The target is DNA-directed RNA polymerase from a Thermoprotei archaeon.

Target sequence: MIHIAERLTPDRVRPGDRYYKDTVTFEVVEVNKTADIRGMSIYIIAYRIIDHRGNRTFTSPVAHLFVTSGEDVKKHIMKVIDDYIKLRDQLLSAIR

Starting antibody Fv, numbered sequentially along each chain: VH: EVQLVESGGGLVQPGGSLRLSCAASGFDFSFYDMVWVRQAPGKGLEWVAFINRFTGNTYYADTMKGRFTISRDNSKNTLYLQMNSLRAEDTAVYYCTRSHFFYHIFDVWGQGTLVTVSS VL: DIQMTQSPSSLSASVGDRVTITCSASSSVIFLYWYQQKPGKSPKPWIYRASNLESGVPSRFSGSGSGTDFTLTISSLQPEDFATYYCQHRLYYFITFGQGTKVEIK

Here is the predicted structure of the unmutated complex.
């Protein structure tokens, strides 16, 4: 059996789109695209992290993710989420 | 403490080669895009090369393209710059720096390593 | 490619003076940064996304502007503000620095 994973290209990302892992939401705020430069466009994905932890919610400042037209944007989004979780868990461990 | 330390600079003749290293400590190196920036004596800052933290894709200023190669070894927390076909105008202090995760400002810089290209 | 031109190239001012440095881009830019560099030292991050001060930057500093024209202002110059200031455009891997503005204290 062959399983082919679907790729999310950045041209399909819209403001308001949400991606989830654990207690964390990556929320797309805005998407901008540059003019085609040497056969490549850069997508600028403005986002915020929303972390729902019990009865508390953390919301990050708006940040920016850069991807090129040929990349799988979902892999980039999930990497952002994973890195946030790692940083959060390191900080919580240090407080204890 | 968060730290970047460059090494490998020195005196080299035109047409020669050098390999610069940048040792990272005090932070998760694999988490950051990394950049080389240079500064000729008495001159301004000039971008040299960029490497993406996730894809490993590399990008170069036009004047360095084909001569310089940026690379990284995440297992050694080390960034590299291989410089070939060196010219007198490549004489500069070379800095490594990291791109802030959220804001993309270059937030941590090494002390720099001097490369002198002279006959 | 986008060119960043700073003005003035250098200036000399007295403690307490209001100092304004400009950065002009050859075409509209979205992300504009400022760095401070003291003689013999590495650059320091100073202002991100045109107007946001880095941690530890004194409140006498401010940044403003959009599009092609940006400013860095020091409301009351202090002796420790002697440095060269660089603006920097960034769009992912497209990275361009201005030529720098050297600020000297009389």
């Amino acid at each position: 059996m062959i399983h082919i994973a679907e790729r999310l290209t950045p041209d399909r990302v819209r403001p308001g789109d949400r991606y989830y892992k654990d207690t964390v939401t990556f929320e797309v705020v805005e998407v901008n695209k540059t003019a085609d430069i040497r056969g490549m466009s850069i997508y600028i994905i403005a986002y915020r992290i929303i972390d729902h932890r019990g009865n508390r919610t953390f919301t990050s400042p708006v940040a920016h993710l850069f991807v090129t037209s040929g990349e799988d944007v979902k892999k980039h989004i999930m990497k952002v989420i994973d890195d946030y979780i790692k940083l959060r868990d390191q900080l919580l461990s240090a407080i204890r | 403490e968060v730290q970047l330390v460059e090494s490998g600079g020195g005196l080299v003749q035109p047409g020669g080669s050098l390999r610069l290293s940048c040792a990272a400590s005090g932070f998760d190196f694999s988490f950051y895009d990394m950049v080389w920036v240079r500064q000729a004596p008495g001159k301004g800052l000039e971008w040299v090369a960029f490497i993406n933290r996730f894809t490993g894709n590399t990008y170069y200023a036009d004047t360095m393209k084909g001569r310089f190669t940026i690379s990284r070894d995440n297992s050694k927390n080390t960034l590299y710059l291989q410089m070939n076909s060196l010219r007198a105008e490549d004489t500069a202090v070379y800095y490594c720096t990291r791109s802030h995760f959220f804001y993309h400002i270059f937030d941590v810089w090494g002390q720099g390593t001097l490369v002198t290209v002279s006959s | 490619d986008i060119q960043m031109t700073q003005s003035p190239s250098s200036l000399s001012a007295s403690v307490g003076d209001r100092v304004t440095i400009t950065c002009s881009a050859s075409s509209s830019v979205i992300f504009l940064y400022w760095y401070q560099q003291k003689p013999g030292k590495s650059p320091k991050p100073w202002i991100y996304r045109a107007s946001n001060l880095e941690s530890g930057v004194p409140s006498r500093f401010s940044g403003s502007g959009s599009g092609t024209d940006f400013t860095l202002t020091i409301s009351s110059l202090q002796p420790e503000d002697f440095a060269t200031y660089y603006c920097q455009h960034r769009l992912y891997y497209f990275i361009t620095f201005g030529q720098g503005t050297k600020v000297e204290i009389k």

All structures and effects on binding described here are computed, not measured.

The first design makes light-chain L91V+F94L, and computed binding goes up sharply. In CDR-L3, V91 keeps leucine's contacts with target I44 and F66 but lets go of T34, while L94 stays on target I42 and leaves I37. Smaller nonpolar side chains may fit this hydrophobic patch better, though neither substitution can be credited alone. Both carry forward.

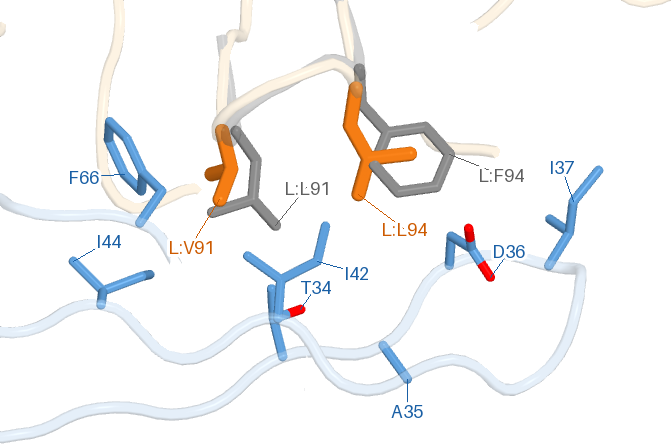
Light-chain L91V+F94L near target I37, I42, I44 and F66, with old side chains gray, new ones orange and target residues blue. In every panel, a dashed line is a polar contact in that particular model; the text follows the consensus of the predictions, so the two can differ.

Light-chain Y92F+L94Q is predicted to weaken binding greatly. In the best design so far, Y92 lies against target I42, F66 and T68, and L94 against I42. The variant has no reliable pose, so its contacts are unknown, but a polar glutamine beside isoleucine is a plausible cost. Neither substitution is kept.

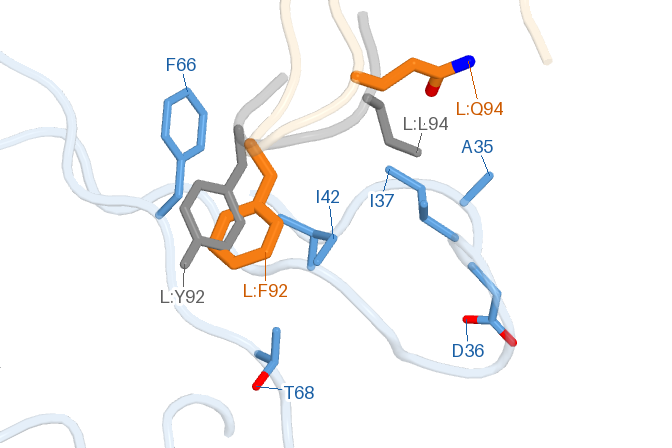
Light-chain Y92F+L94Q beside target I42, F66 and T68.

With heavy-chain F54N+Y59Q and light-chain Y93F, the predicted effect is strongly negative. In CDR-H2, F54 rests on target helix residues K75, H76 and K79, whereas asparagine packs only against K79 and hydrogen bonds to H76. Heavy-chain Q59 gains a hydrogen bond to target R38, and light-chain F93 stays on I42. The new polar contacts may not repay the lost packing, and the set is dropped.

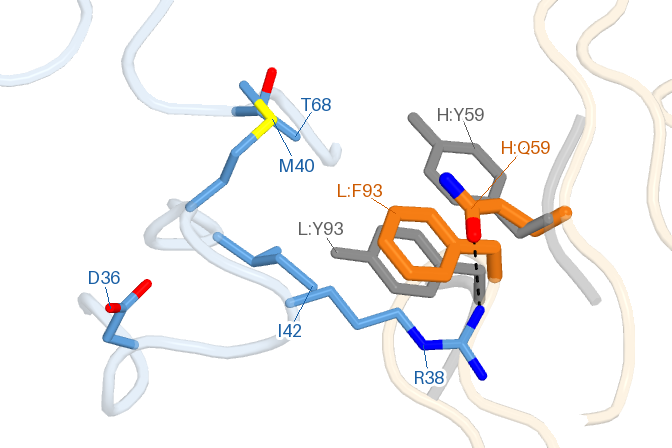
Light-chain Y93F and heavy-chain Y59Q with target R38, M40, I42 and T68.

Next comes heavy-chain F54Y+H104G with light-chain L94F, and computed binding goes far down. Glycine removes the CDR-H3 side chain that touches target H64 and F66, while the other substitutions add bulk by the target helix and I42. This variant cannot be placed reliably, so the cause stays unresolved and nothing is adopted.

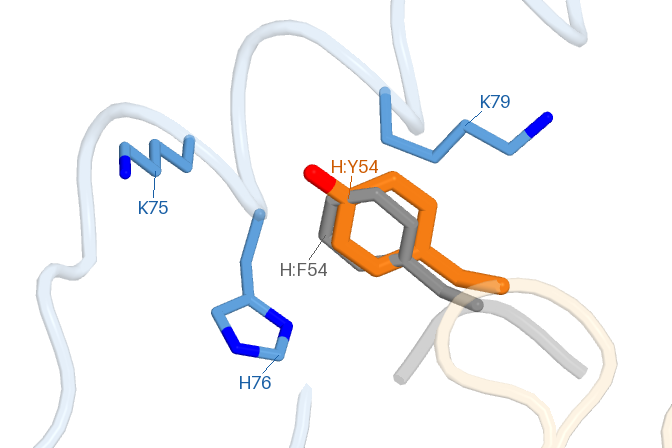
Heavy-chain F54Y beside target K75, H76 and K79.

Heavy-chain H104W with light-chain V91T+L94M has a large negative predicted effect. The original residues cover target H64, F66, I44 and I42, and no dependable pose shows what their replacements do. Tryptophan might crowd the site, or threonine's hydroxyl might sit poorly against I44 and F66. The best design so far stands.

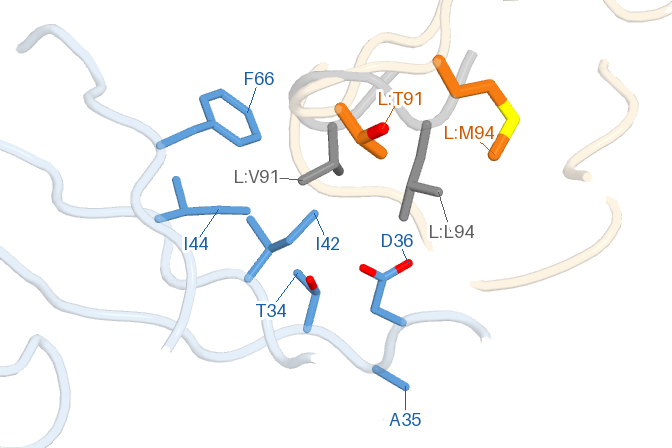
Light-chain V91T+L94M near target I42, I44 and F66.

Light-chain V91N+L94K is predicted to weaken binding severely. An amide and a charge replace the nonpolar side chains on target I44, F66 and I42. Burying such groups means stripping away their water, a likely penalty here, although there is no trustworthy pose to check. The pair is discarded.

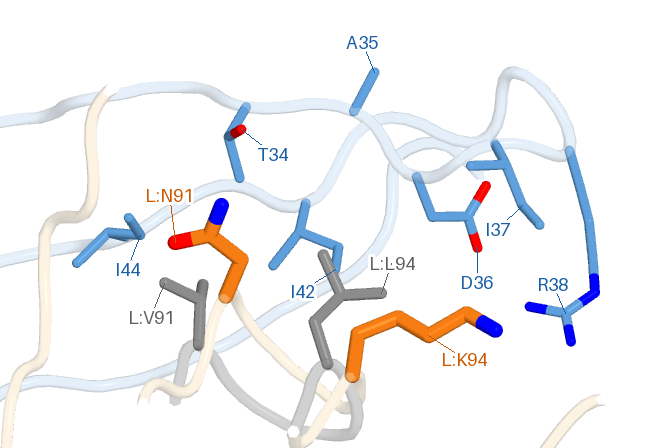
Light-chain V91N+L94K laid onto the earlier design's pose, near target I37, I42 and I44.

Combining heavy-chain F54I+F102Y with light-chain Y92R sends computed binding steeply down. Heavy-chain F102, in CDR-H3, sits on target P61, V62 and A63, whose side chains offer a hydroxyl no partner. Arginine brings a charge to the position facing target I42 and F66, and isoleucine changes the shape presented to the helix. Any of these could contribute, but the pose is too uncertain to say, and none carries forward.

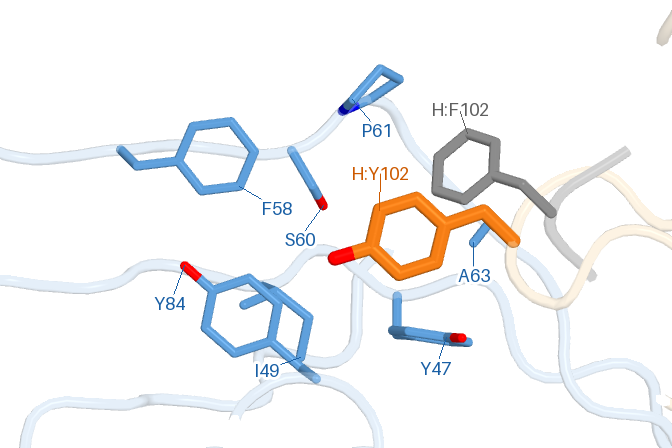
Heavy-chain F102Y near target S60, P61, A63 and Y84.

For heavy-chain F31I+F54N with light-chain Y92G, computed binding goes down. In CDR-H1, I31 reaches target K86 and L87 as well as the D83 that phenylalanine touches. However, heavy-chain N54 holds only target K79, and light-chain G92 merely grazes I42 and F66. The packing lost at 54 and 92 probably outweighs any gain at 31, and the design is set aside.

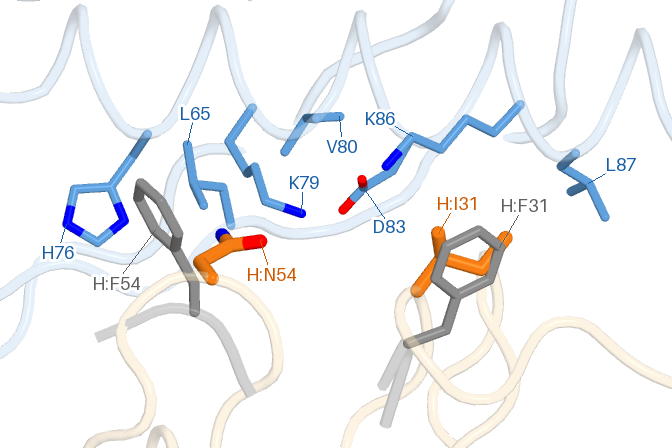
Heavy-chain F31I+F54N along target H76, K79, D83, K86 and L87.

Heavy-chain F31I+I105Y with light-chain Y92F is predicted to strengthen binding. I31 again extends from target D83 to K86 and L87, and this time light-chain 92 keeps a ring on target I42, F66 and T68. Nearby, heavy-chain D28 gains a hydrogen bond to target Q90, and heavy-chain F101 meets target Y84. Heavy-chain 105 has no lasting contact before or after, so its role is unexplained.

Broader coverage of the helix is a plausible source of the gain, though no substitution is isolated. The result also suggests that glutamine was the main problem in the earlier light-chain Y92F+L94Q. All three substitutions join the best design so far.

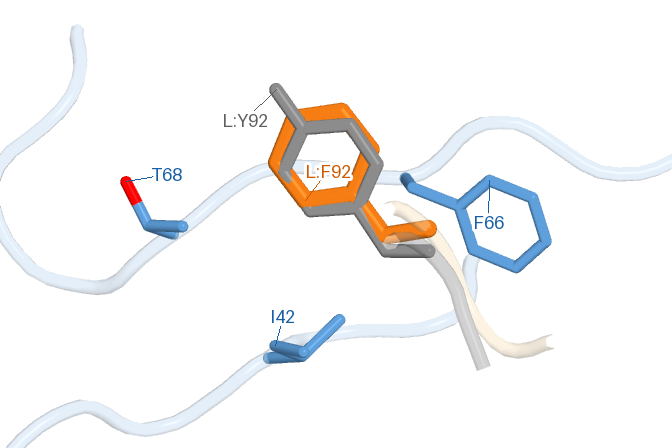
Light-chain Y92F against target I42, F66 and T68.

With light-chain F31Y+V91Y+L94F, the predicted effect is negative. In CDR-L1, F31 covers target I44, H64 and F66, while tyrosine keeps only H64, to which it adds a hydrogen bond. Y91 leaves valine's place on target I42, I44 and F66 for the neighboring loop, touching I37 and hydrogen bonding to T34 and the A35 backbone. F94 trades target I37 and I42 for R38. The larger side chains seem to end up outside the hydrophobic patch instead of filling it more fully, and they are not retained.

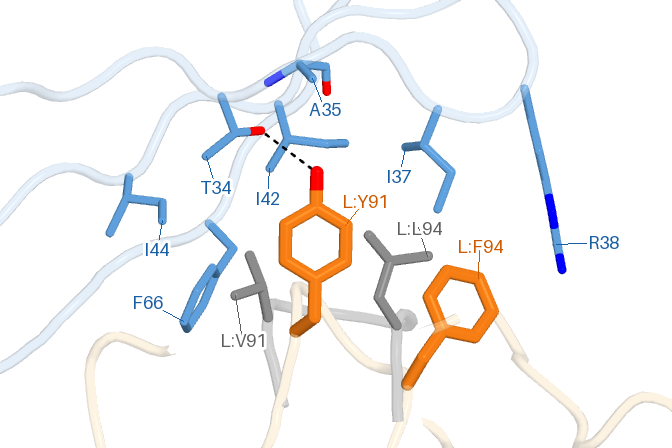
Light-chain V91Y+L94F with target T34, I37, R38, I42, I44 and F66.

Heavy-chain H104Q+Y105V brings computed binding down. Glutamine stays against target F66 but lacks histidine's hydrogen bond to the H64 backbone. Valine at 105, like tyrosine, makes no consistent contact with the target. The cost could lie in the missing bond or in an indirect change to CDR-H3, where heavy-chain Y103 also slips off target A63. The contacts do not settle which, and the best design so far is unchanged.

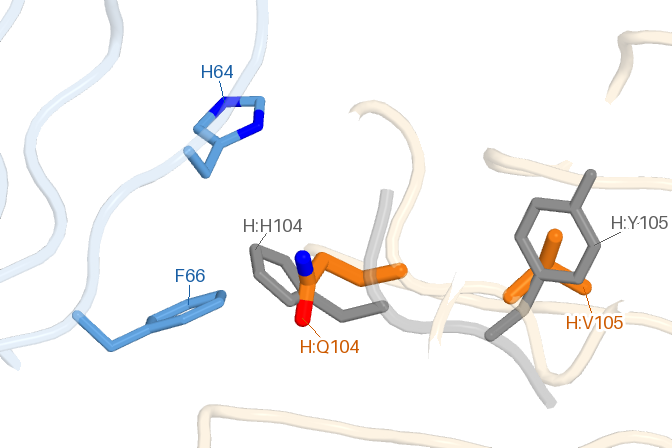
Heavy-chain H104Q+Y105V near target H64 and F66.

Next is heavy-chain R53H+H104G with light-chain Y93F, and the predicted effect is positive. H53 replaces arginine's salt bridge to target D83 with a hydrogen bond, while G104 gives up histidine's contacts with target H64 and F66. Light-chain 93 shifts from target M40 and I42 to R38 and M40. Elsewhere, the heavy-chain Y60 backbone gains a hydrogen bond to target R38 and heavy-chain F102 spreads onto S60 and P61, although light-chain V91 leaves I42 and I44.

The contacts at the substituted positions do not explain a gain by themselves. Perhaps the smaller residues at 53 and 104 let the surrounding loops settle more favorably. In this setting, at least, the hydrogen bond from heavy-chain 104 is dispensable. All three carry forward, including two that had appeared in rejected combinations.

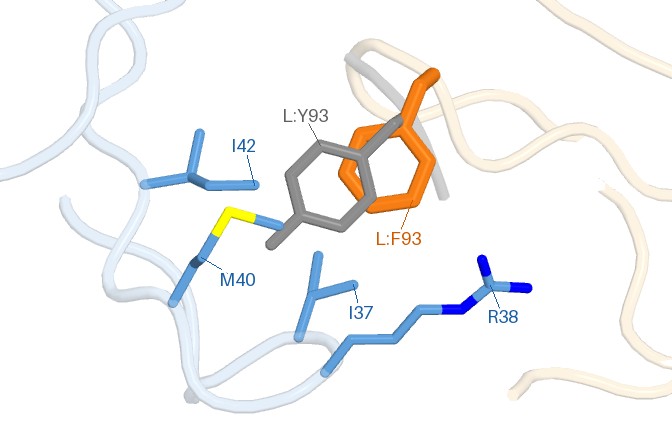
Light-chain Y93F beside target I37, R38, M40 and I42.

Heavy-chain G26Q+I31V+F102D is predicted to weaken binding by a wide margin. G26 only brushes target Q90, and valine shortens the side chain lying on D83, K86 and L87. The most drastic change is at 102, where a small charged group replaces the ring covering target S60, P61 and A63. That makes F102D the leading suspect, though no reliable pose supports the inference. The set is dropped.

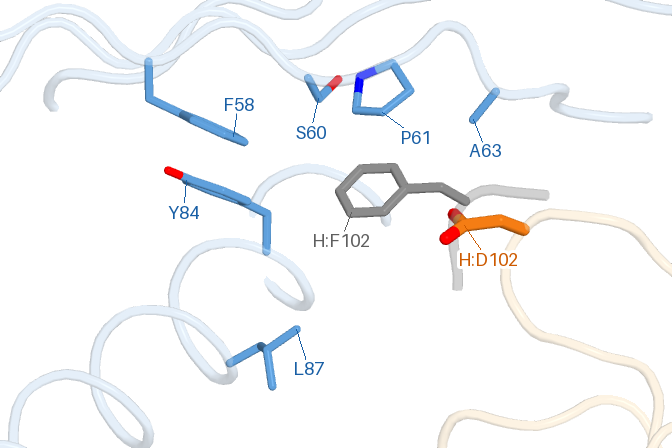
Heavy-chain F102D among target F58, S60, P61, A63 and Y84.

For heavy-chain I31L with light-chain F31E+F93V, computed binding falls sharply. Leucine preserves isoleucine's contacts with target D83, K86 and L87. On the light chain, E31 hydrogen bonds to target H64 but abandons the packing on I44, H64 and F66, and V93 no longer holds R38 or M40. Losing these two rings is the likelier cause, and new polar contacts from heavy-chain D28 and S30 to target K86 appear not to compensate. Nothing is adopted.

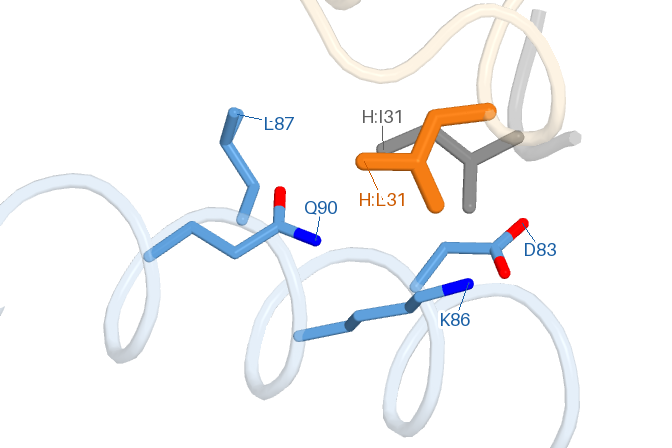
Heavy-chain I31L beside target D83, K86, L87 and Q90.

Heavy-chain D28Y+F54E with light-chain F92W leaves computed binding about the same. Y28 exchanges a backbone hydrogen bond to target Q90 for packing against K86 and Q90. E54 loses target K75 but stays on H76 and K79 and hydrogen bonds to H76, while W92 adds target T68 to I42 and F66. Glutamate keeps more packing than asparagine did at 54, and its charge may suit the nearby lysines, though gains and losses among the three could also cancel. The best design so far stays in place.

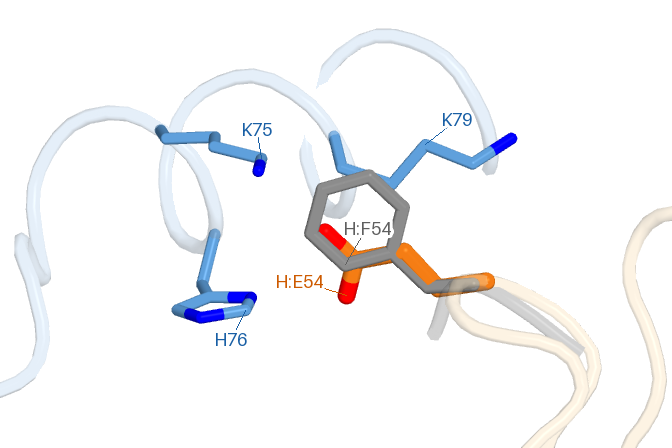
Heavy-chain F54E next to target K75, H76 and K79.

The best design overall carries heavy-chain F31I+R53H+H104G+I105Y and light-chain L91V+Y92F+Y93F+F94L. It is predicted to bind far more strongly than the starting antibody, and its interface is modelled with confidence.

Final design: VH: EVQLVESGGGLVQPGGSLRLSCAASGFDFSIYDMVWVRQAPGKGLEWVAFINHFTGNTYYADTMKGRFTISRDNSKNTLYLQMNSLRAEDTAVYYCTRSHFFYGYFDVWGQGTLVTVSS VL: DIQMTQSPSSLSASVGDRVTITCSASSSVIFLYWYQQKPGKSPKPWIYRASNLESGVPSRFSGSGSGTDFTLTISSLQPEDFATYYCQHRVFFLITFGQGTKVEIK

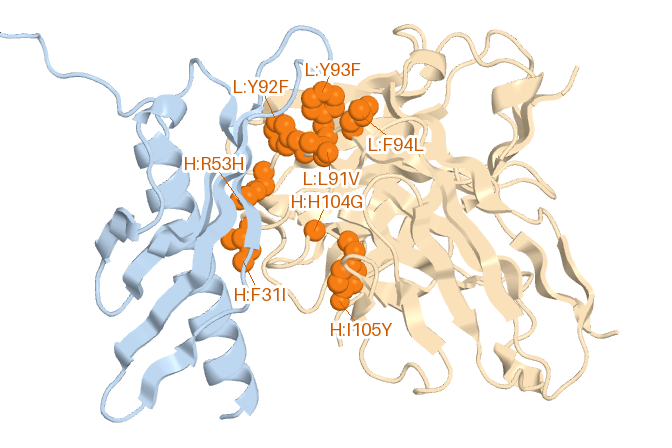
The final complex, with the target pale blue, the antibody pale orange and side chains that differ from the start shown as orange spheres.

Against this target, the predictions favor well-fitted nonpolar coverage of the patch around I37, I42, I44 and F66. On the light chain, that means phenylalanine at 31, an aromatic ring at 92, and modest aliphatic side chains at 91 and 94, here valine and leucine. Phenylalanine at light-chain 93 covers target R38 and M40, while heavy-chain D62 and light-chain D1 form salt bridges with R38.

On the heavy chain, the favored design has isoleucine at 31 and phenylalanine at 101 along the target helix around D83 and L87, a hydrogen-bonding partner for D83 at 53, and enough side chain at 54 to lie on both H76 and K79. Phenylalanine at 102 covers target S60, P61 and A63, and 104 can do without a side chain. The predictions argue against polar, charged or bulkier residues at light-chain 91 and 94, and against removing the rings at light-chain 31, 92 and 93 or heavy-chain 102, even where a hydrogen bond is gained in return. Since every substitution came with others, each of these preferences remains an inference.